Worked problems on a nanobody against the reductase QueF

The target is the NADPH-dependent 7-cyano-7-deazaguanine reductase QueF from a Gammaproteobacteria bacterium.

Target sequence: MDSHPLSLSIEPEEEADVTEELSTSLFRSLCPVTSQPDWATIYIRYKGNKINHKSLLKYLLSYRNHQGFHEECVERIFSDILQRIRIDELFVRANFLRRGGIEINPVRVTPGNSPEIIREIRQ

Starting nanobody, with residues numbered sequentially along the chain: QVQLVESGGGSVQAGGSLRLSCAASGYTDFLENMGWFRQAPGKEREGVAALTVFSGSTYYADSVKGRFTVSLDNAKNTVYLQMNSLKPEDTALYYCAATDGIVSRRYGVPSYNYWGQGTQVTVSA

This is the structural model for those sequences.
């Protein structure tokens, strides 16, 4: 079974620049050690060429059988978006469901974004 | 590619109850929010109740808290609005609405992508 995310599905929609705040609670990956599901809410704020939402969702759902640590998933999402879409500013955070009382919320942001923008994103 | 069909509207006397249903069809596996809006003649459409599909979290307008309950049957992709203690001011066309699996927000408010045709609720004094 192919468990690699489908980064090529990420497509722009228009040439016009937008600023969007996007989220989805449908993200799932598998723990590389236990193969148990890791559910998360993904938050994406960006400024740049509008991302086609259907293509982005297809890409994010392709993680369902991907074995990856939480920080690696966020790093890959961040990198894949930057490679596919012309982006001036990008923020990606994942809020994974807790295991053993530990909250893991990896974040990646382009230079110039402040951490304060992160606190305005809602679940 | 998502269709929403409301049912369950009708006429009832004040103090009565109605249950609205909204059946979703098409690419429904990835809907994130579902909810109910209403519009009375000459007024703007307003949110009534909503839920987040995967978490089950619910939201209610102040005017309906304690009287209305929103719920979801995932197996049937159907959202319900149980309306109790109905008042004449609840008279409106009630719409079901849903967001895609990617929720776009403006000032923290979700943009709803899919809308039903509405079902009329009339509450007489």
């Amino acid at each position: 079974m192919d468990s690699h995310p489908l980064s090529l599905s990420i497509e722009p929609e228009e040439e016009a620049d937008v600023t969007e705040e996007l989220s989805t609670s449908l993200f799932r990956s598998l723990c590389p050690v236990t193969s148990q599901p890791d559910w998360a809410t993904i938050y994406i704020r960006y400024k740049g060429n509008k991302i086609n939402h259907k293509s982005l969702l297809k890409y994010l759902l392709s993680y369902r059988n991907h074995q990856g640590f939480h920080e690696e998933c966020v790093e890959r999402i961040f990198s894949d978006i930057l490679q596919r879409i012309r982006i001036d500013e990008l923020f990606v955070r994942a809020n994974f469901l807790r295991r053993g009382g530990i909250e893991i919320n990896p974040v990646r942001v382009t230079p110039g974004n402040s951490p304060e923008i992160i606190r305005e994103i809602r679940q | 590619q998502v269709q929403l069909v409301e049912s369950g509207g009708g006429s009832v006397q004040a103090g009565g109850s109605l249950r609205l249903s909204c059946a979703a069809s098409g690419y429904t596996d990835f809907l994130e929010n579902m909810g109910w809006f209403r519009q009375a003649p000459g007024k703007e459409r307003e949110g009534v109740a909503a839920l987040t599909v995967f978490s089950g979290s619910t939201y209610y307008a102040d005017s309906v808290k304690g009287r209305f309950t929103v719920s979801l049957d995932n197996a049937k992709n159907t959202v319900y609005l149980q309306m109790n203690s109905l008042k004449p001011e609840d008279t409106a066309l009630y719409y079901c609405a849903a967001t895609d699996g990617i929720v776009s927000r403006r000032y923290g408010v979700p943009s709803y992508n899919y809308w039903g045709q509405g079902t009329q609720v009339t509450v007489s004094a």

Every structure and every statement about binding here comes from computation, not from a laboratory measurement.

Q: The first mutant is F54V. Phe54 sits in the nanobody's CDR2 loop, where it makes only light contact with the target's Leu26. Kindly say what you would expect this change to do to the strength of binding, if anything.

A: Probably strengthen it: the mutant is predicted to bind better than the start, so Val54 is carried forward. The new side chain still lies lightly against Leu26 and now reaches Ser25 as well. A likely reason is that a smaller nonpolar side chain suits this spot better than a bulky aromatic ring.

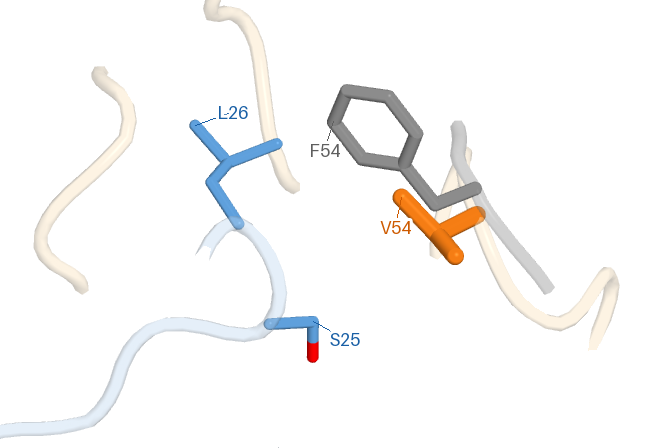
F54V in close-up, with the old side chain in gray, the new one in orange and the target's Ser25 and Leu26 in blue. The close-ups each come from a single predicted structure, whose polar contacts are dashed; the discussion ignores those that don't recur across predictions.

Q: The next mutant is S104G. Ser104, in the CDR3 loop, lies loosely among the target's Glu20, Glu21, Leu22 and His53. Would you please say where this variant stands relative to the best design so far in terms of binding the target?

A: Far behind it, by prediction, so Ser104 stays. The model finds no reliable placement for the mutant, and no new contacts can be read from it. Glycine has no side chain to offer those four residues and makes the loop more flexible, and either could plausibly do the harm.

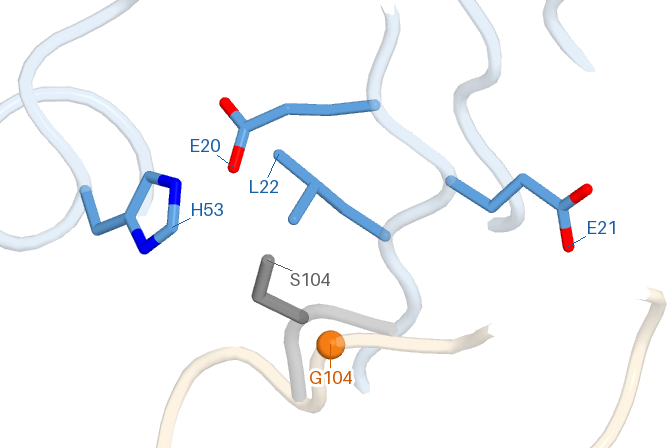
S104G in close-up, with the target's Glu20, Glu21, Leu22 and His53.

Q: Now V54Q + S104A. Val54 touches the target's Ser25 and Leu26 lightly, and Ser104 is still loosely placed among Glu20, Glu21, Leu22 and His53. What is the verdict on this pair?

A: Detrimental, and heavily so in the prediction; neither change is kept. Again the modelled complex is too uncertain to give trustworthy contacts. Glutamine puts a polar group beside nonpolar Leu26, while alanine trims the side chain at 104. Either might be at fault, and the pair can't say which.

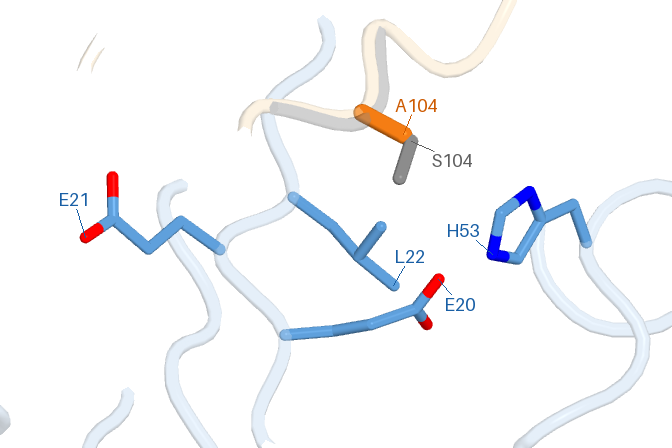
The S104A part of the double mutant in close-up, with the target's Glu20, Glu21, Leu22 and His53.

Q: Turn to CDR1 and E32P. Glu32 is busy: its side chain hydrogen-bonds to the target's Thr24 and Ser25 and to the backbone of Ser25, and it also rests against both residues. Is this mutant something you'd regret ordering, binding-wise?

A: Probably; predicted binding gets much worse, and Glu32 stays. No dependable pose comes out for the mutant. Proline can't make any of the side-chain hydrogen bonds that glutamate makes here, which is reason enough to expect a loss, though its rigid ring may also disturb the loop.

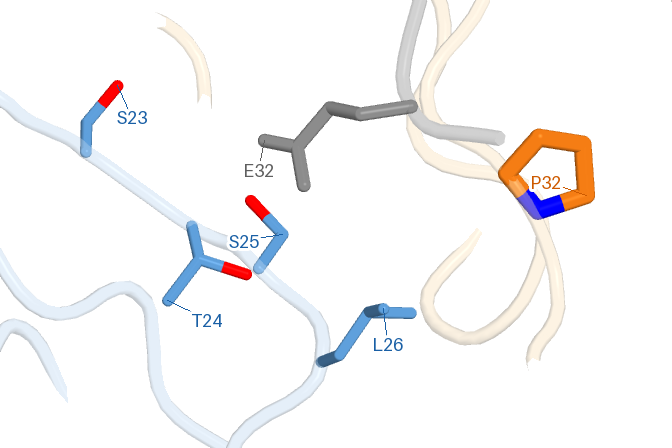
E32P in close-up, with the target's Ser23, Thr24, Ser25 and Leu26.

Q: The next mutant is S55R + S104V. Ser55, in CDR2, has no lasting contact with the target, and Ser104 has only its loose ones with Glu20, Glu21, Leu22 and His53. Is binding to the target preserved, improved or reduced?

A: Improved, according to the prediction, and both changes are carried forward. Arg55 now lies against the target's Leu97, and Val104 settles against Leu22. Valine's nonpolar side chain is a natural partner for a leucine, and arginine is long enough to reach where serine did not. The two arrive together, so the credit can't be divided.

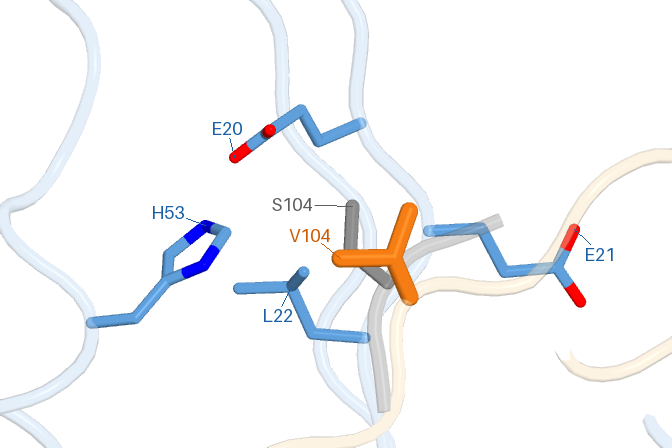
The S104V part of the double mutant in close-up, with the target's Glu20, Glu21, Leu22 and His53.

Q: Back to position 32, this time with E32D. Glu32 still has its hydrogen bonds to the target's Thr24 and Ser25, including one to the Ser25 backbone. You're deciding whether to order this mutant. Does it bind better or worse than the best design so far?

A: Better, by prediction, and Asp32 is carried forward. The shorter acid keeps the hydrogen bond to the Ser25 backbone and its contact with Ser25, but gives up Thr24. Elsewhere Phe30 loses Leu26, while Val54 gains Leu26 and Trp39 and Arg105 gains Tyr43. Perhaps the smaller acid lets the neighboring loops sit closer, since the gains lie away from position 32 itself.

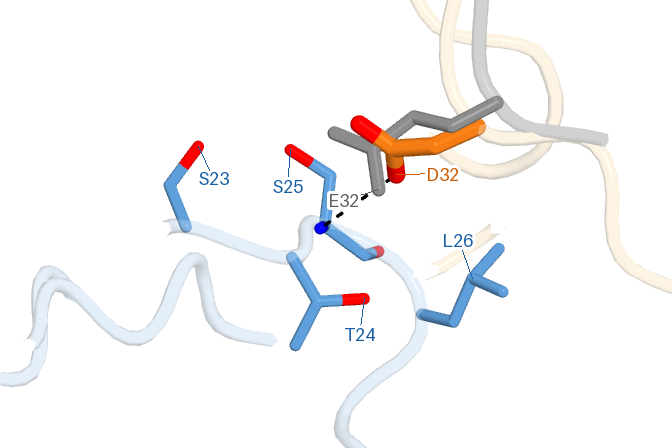
E32D in close-up, with the target's Ser23, Thr24, Ser25 and Leu26.

Q: Consider V103A. Val103, in CDR3, pairs with the target's Ser23 through a hydrogen bond between the two backbones. What would you expect the change to do to the strength of binding?

A: Probably weaken it, and by a lot; Val103 stays. The backbone hydrogen bond to Ser23 survives in the model, so its loss can't be the explanation. What disappears is contact elsewhere: Val54 with Leu26, and Ile102 with His53. Alanine's smaller side chain may support the loop less well, but the contacts only partly account for so large a drop.

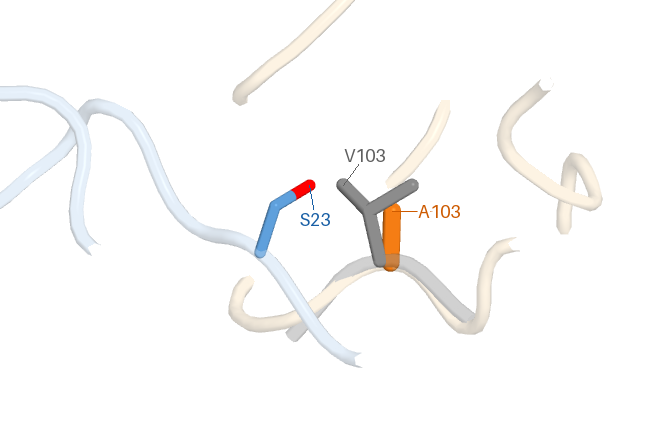
V103A in close-up, with the target's Ser23.

Q: G108S adds a small polar side chain in CDR3, where Gly108 just grazes the target's Glu21. Where does this mutant stand relative to the best design so far?

A: Far behind, in the prediction, and Gly108 stays. The model can't place the mutant with confidence, so there are no new contacts to discuss. The likeliest problem is bulk: glycine has no side chain, and even serine's small one may be too much this close to Glu21.

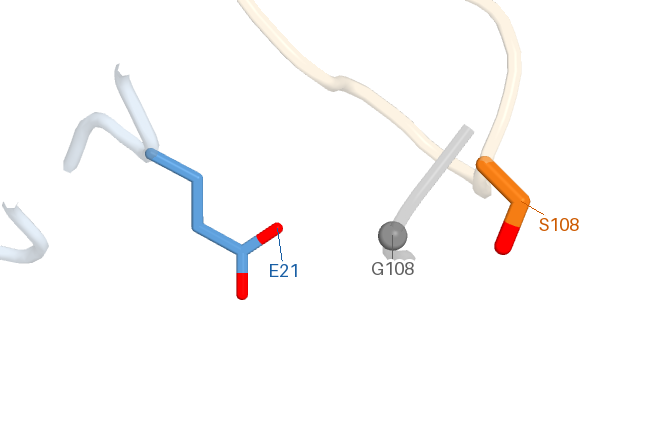
G108S in close-up, with the target's Glu21.

Q: V103F + R105N changes two CDR3 residues. Val103 has its backbone pairing with the target's Ser23. Arg105 pairs with Glu21 through the backbone, hydrogen-bonds to Ser23, and lies against Glu21, Ser23 and Tyr43. The verdict?

A: Detrimental, with a large predicted loss, and neither change is kept. No trustworthy pose emerges. Asparagine is shorter than arginine and lacks its positive charge, a poor exchange beside the acidic Glu21, while phenylalanine is much bulkier than valine. The two faults can't be separated here.

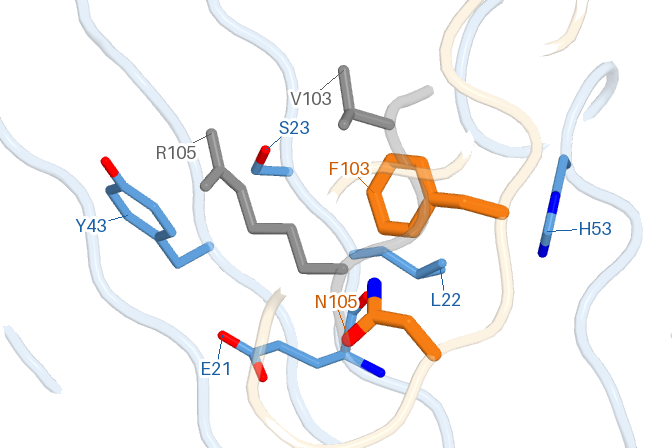
V103F + R105N laid onto the earlier design's pose, with the target's Glu21, Leu22, Ser23, Tyr43 and His53.

Q: Next comes R55L + N113D. Arg55 now lies against the target's Trp39 and Leu97 and hydrogen-bonds to Thr41. Asn113, late in CDR3, has no lasting contact with the target. Would you regret ordering this mutant?

A: No; binding is predicted to improve, and both changes are carried forward. Leu55 gives up the hydrogen bond to Thr41 but keeps Trp39 and Leu97 and adds Ser25. A nonpolar side chain suits a tryptophan and a leucine well. Asp113 still touches nothing steadily, so the contacts point to Leu55, though the pair was never split to prove it.

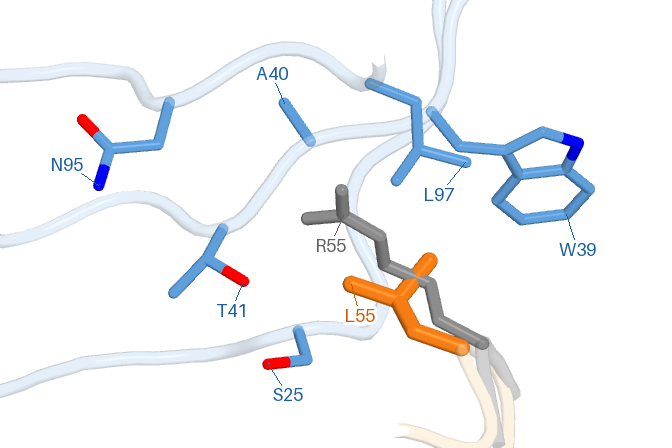
The R55L part of the double mutant in close-up, with the target's Ser25, Trp39, Ala40, Thr41, Asn95 and Leu97.

Q: L31F enlarges a CDR1 side chain that only brushes the target's Leu26. Is binding preserved, improved or reduced?

A: Preserved: the prediction puts the mutant about level, so the best design so far keeps Leu31. Phe31 brushes Leu26 just as leucine did, and the neighboring Asp32 picks up contact with Thr24. One nonpolar side chain has replaced another at the edge of the interface, so little change is unsurprising.

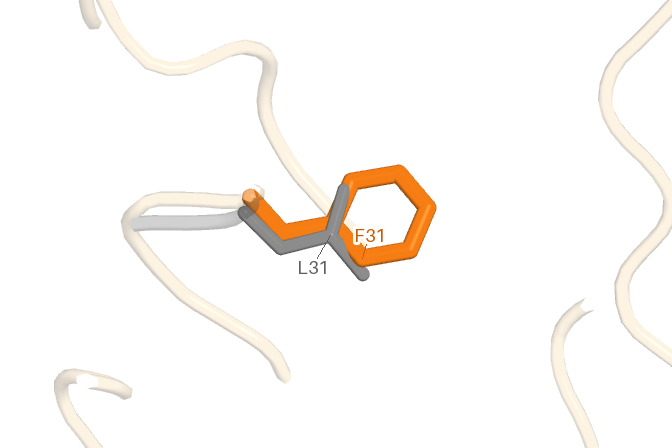
L31F in close-up, where no target residue is near enough to be drawn.

Q: D32Q + V54W alters two positions already visited. Asp32 hydrogen-bonds to the backbone of the target's Ser25 and rests against that residue; Val54 lies against Leu26 and Trp39. Does this mutant bind better or worse than the best design so far?

A: Worse, and by a wide margin in the prediction, so Asp32 and Val54 stay. Gln32 keeps the bond to the Ser25 backbone and adds a hydrogen bond to Thr24, as well as contact with Thr24 and Leu26. Trp54 touches Ser25 and Leu26 but loses Trp39. Around them, Thr52 and Leu55 both lose Ser25, and Arg105 loses its packing against Ser23. An oversized side chain at 54 could push its neighbors away, but the loss of negative charge at 32 may matter too.

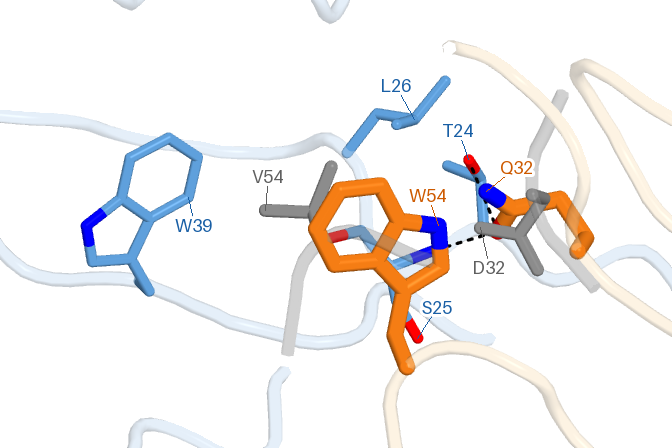
D32Q + V54W in close-up, with the target's Thr24, Ser25, Leu26 and Trp39.

Q: Y59N removes an aromatic ring at the edge of CDR2, where Tyr59 lies against the target's Ile121. What would you expect it to do to binding?

A: Probably nothing: the mutant is predicted to be about level, and Tyr59 stays in the best design so far. Asn59 makes no lasting contact with the target. The likely lesson is that the tyrosine's contact with Ile121 contributes little to predicted binding.

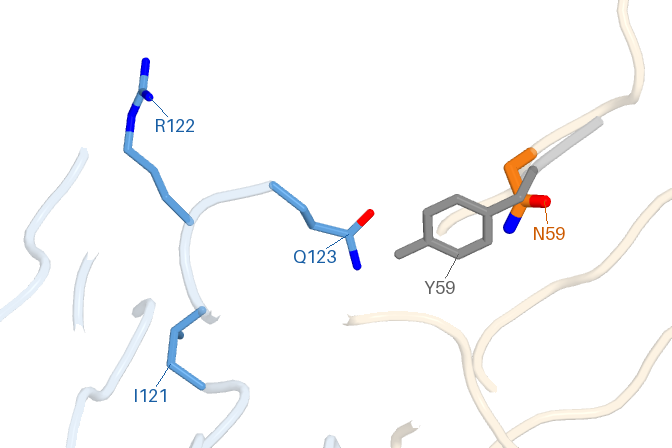
Y59N in close-up, with the target's Ile121, Arg122 and Gln123.

Q: In S57G + Y107F, Ser57 of CDR2 has no steady contact with the target, and Tyr107 of CDR3 only skims Glu21. Where does this mutant stand relative to the best design so far?

A: Far behind, by prediction; neither change is kept. The whole binder shifts on the target. Neither new residue holds a steady contact, Phe30 loses Leu61, Val54 loses Leu26 and Leu55 loses Ser25, even as Asp32 gains a hydrogen bond to Thr24 and contact with Thr24 and Leu26. Phenylalanine lacks tyrosine's hydroxyl and glycine loosens a loop, but the contacts don't show which change starts the shift.

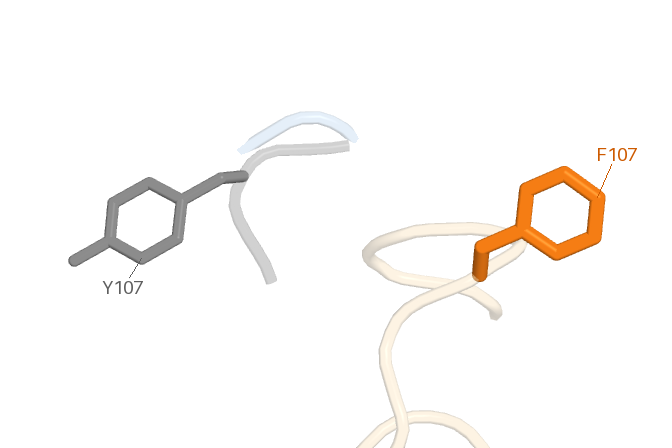
The Y107F part of the double mutant, with the old binder laid onto the new pose and no target residue near enough to be drawn.

Q: Last, S57H + Y59R. Ser57 has no steady contact, and Tyr59 has its place against the target's Ile121. The verdict?

A: Neutral; predicted binding is about the same, and neither change is carried forward. His57 gains a hydrogen bond to the backbone of Gln123 and rests against that residue, while Arg59 loses Ile121. Since Y59N also gave up Ile121 at little cost, the new contact with Gln123 probably adds little as well.

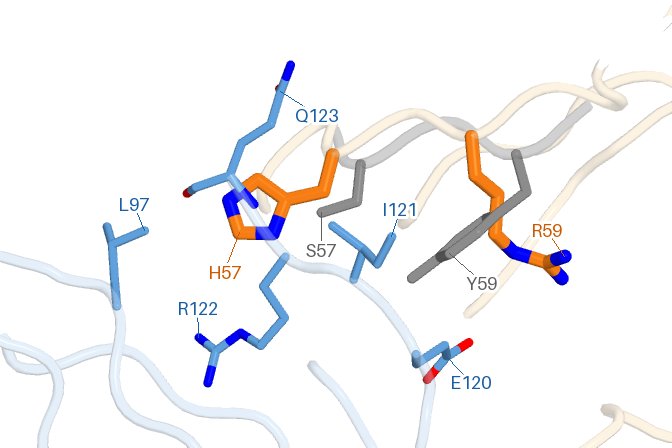
S57H + Y59R in close-up, with the target's Leu97, Glu120, Ile121, Arg122 and Gln123.

The best design overall is therefore the one carrying E32D + F54V + S55L + S104V + N113D, and it is predicted to bind far better than the start.

Final nanobody: QVQLVESGGGSVQAGGSLRLSCAASGYTDFLDNMGWFRQAPGKEREGVAALTVVLGSTYYADSVKGRFTVSLDNAKNTVYLQMNSLKPEDTALYYCAATDGIVVRRYGVPSYDYWGQGTQVTVSA

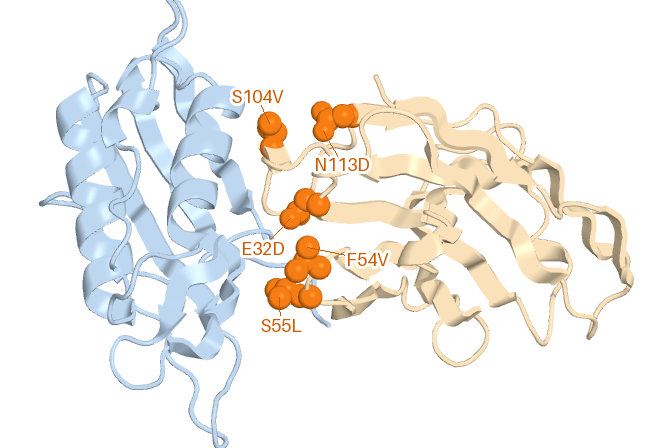
The whole final complex, with the target in pale blue, the nanobody in pale orange and the side chains that differ from the start as orange spheres.

What does this target want from a binder? The predictions favor a CDR3 that runs along the target's Glu21 to Thr24. There Gly101, Val103, Arg105 and Gly108 make backbone hydrogen bonds, and Ile102 fills a mostly nonpolar patch formed by Leu22, Thr24, His53, Leu56 and Leu57. Position 103 seems to need valine, since alanine alone fails and phenylalanine fails in a pair. Position 104 favors a nonpolar side chain of valine's size, against Leu22; glycine fails there, and alanine fails alongside another change. Arg105 suits its acidic surroundings, with Glu21 beside it and a salt bridge to Glu120 in the final model, though its replacement was tried only in a pair. Gly108 is best left without a side chain.

In CDR1, position 32 favors a short acid that can hydrogen-bond to the Ser25 backbone; proline is a clear mistake by prediction, and glutamine is suspect. In CDR2, position 54 favors a small nonpolar side chain near Leu26 and Trp39, with glutamine and tryptophan both doubtful because each came with a partner. Leucine looks well suited to position 55, against Trp39 and Leu97. Positions 31 and 59 tolerate change, so they offer little to gain from the substitutions seen here. The broad advice is to keep the CDR3 backbone pairing intact, match nonpolar to nonpolar, and avoid bulk or added flexibility where the loops meet the target.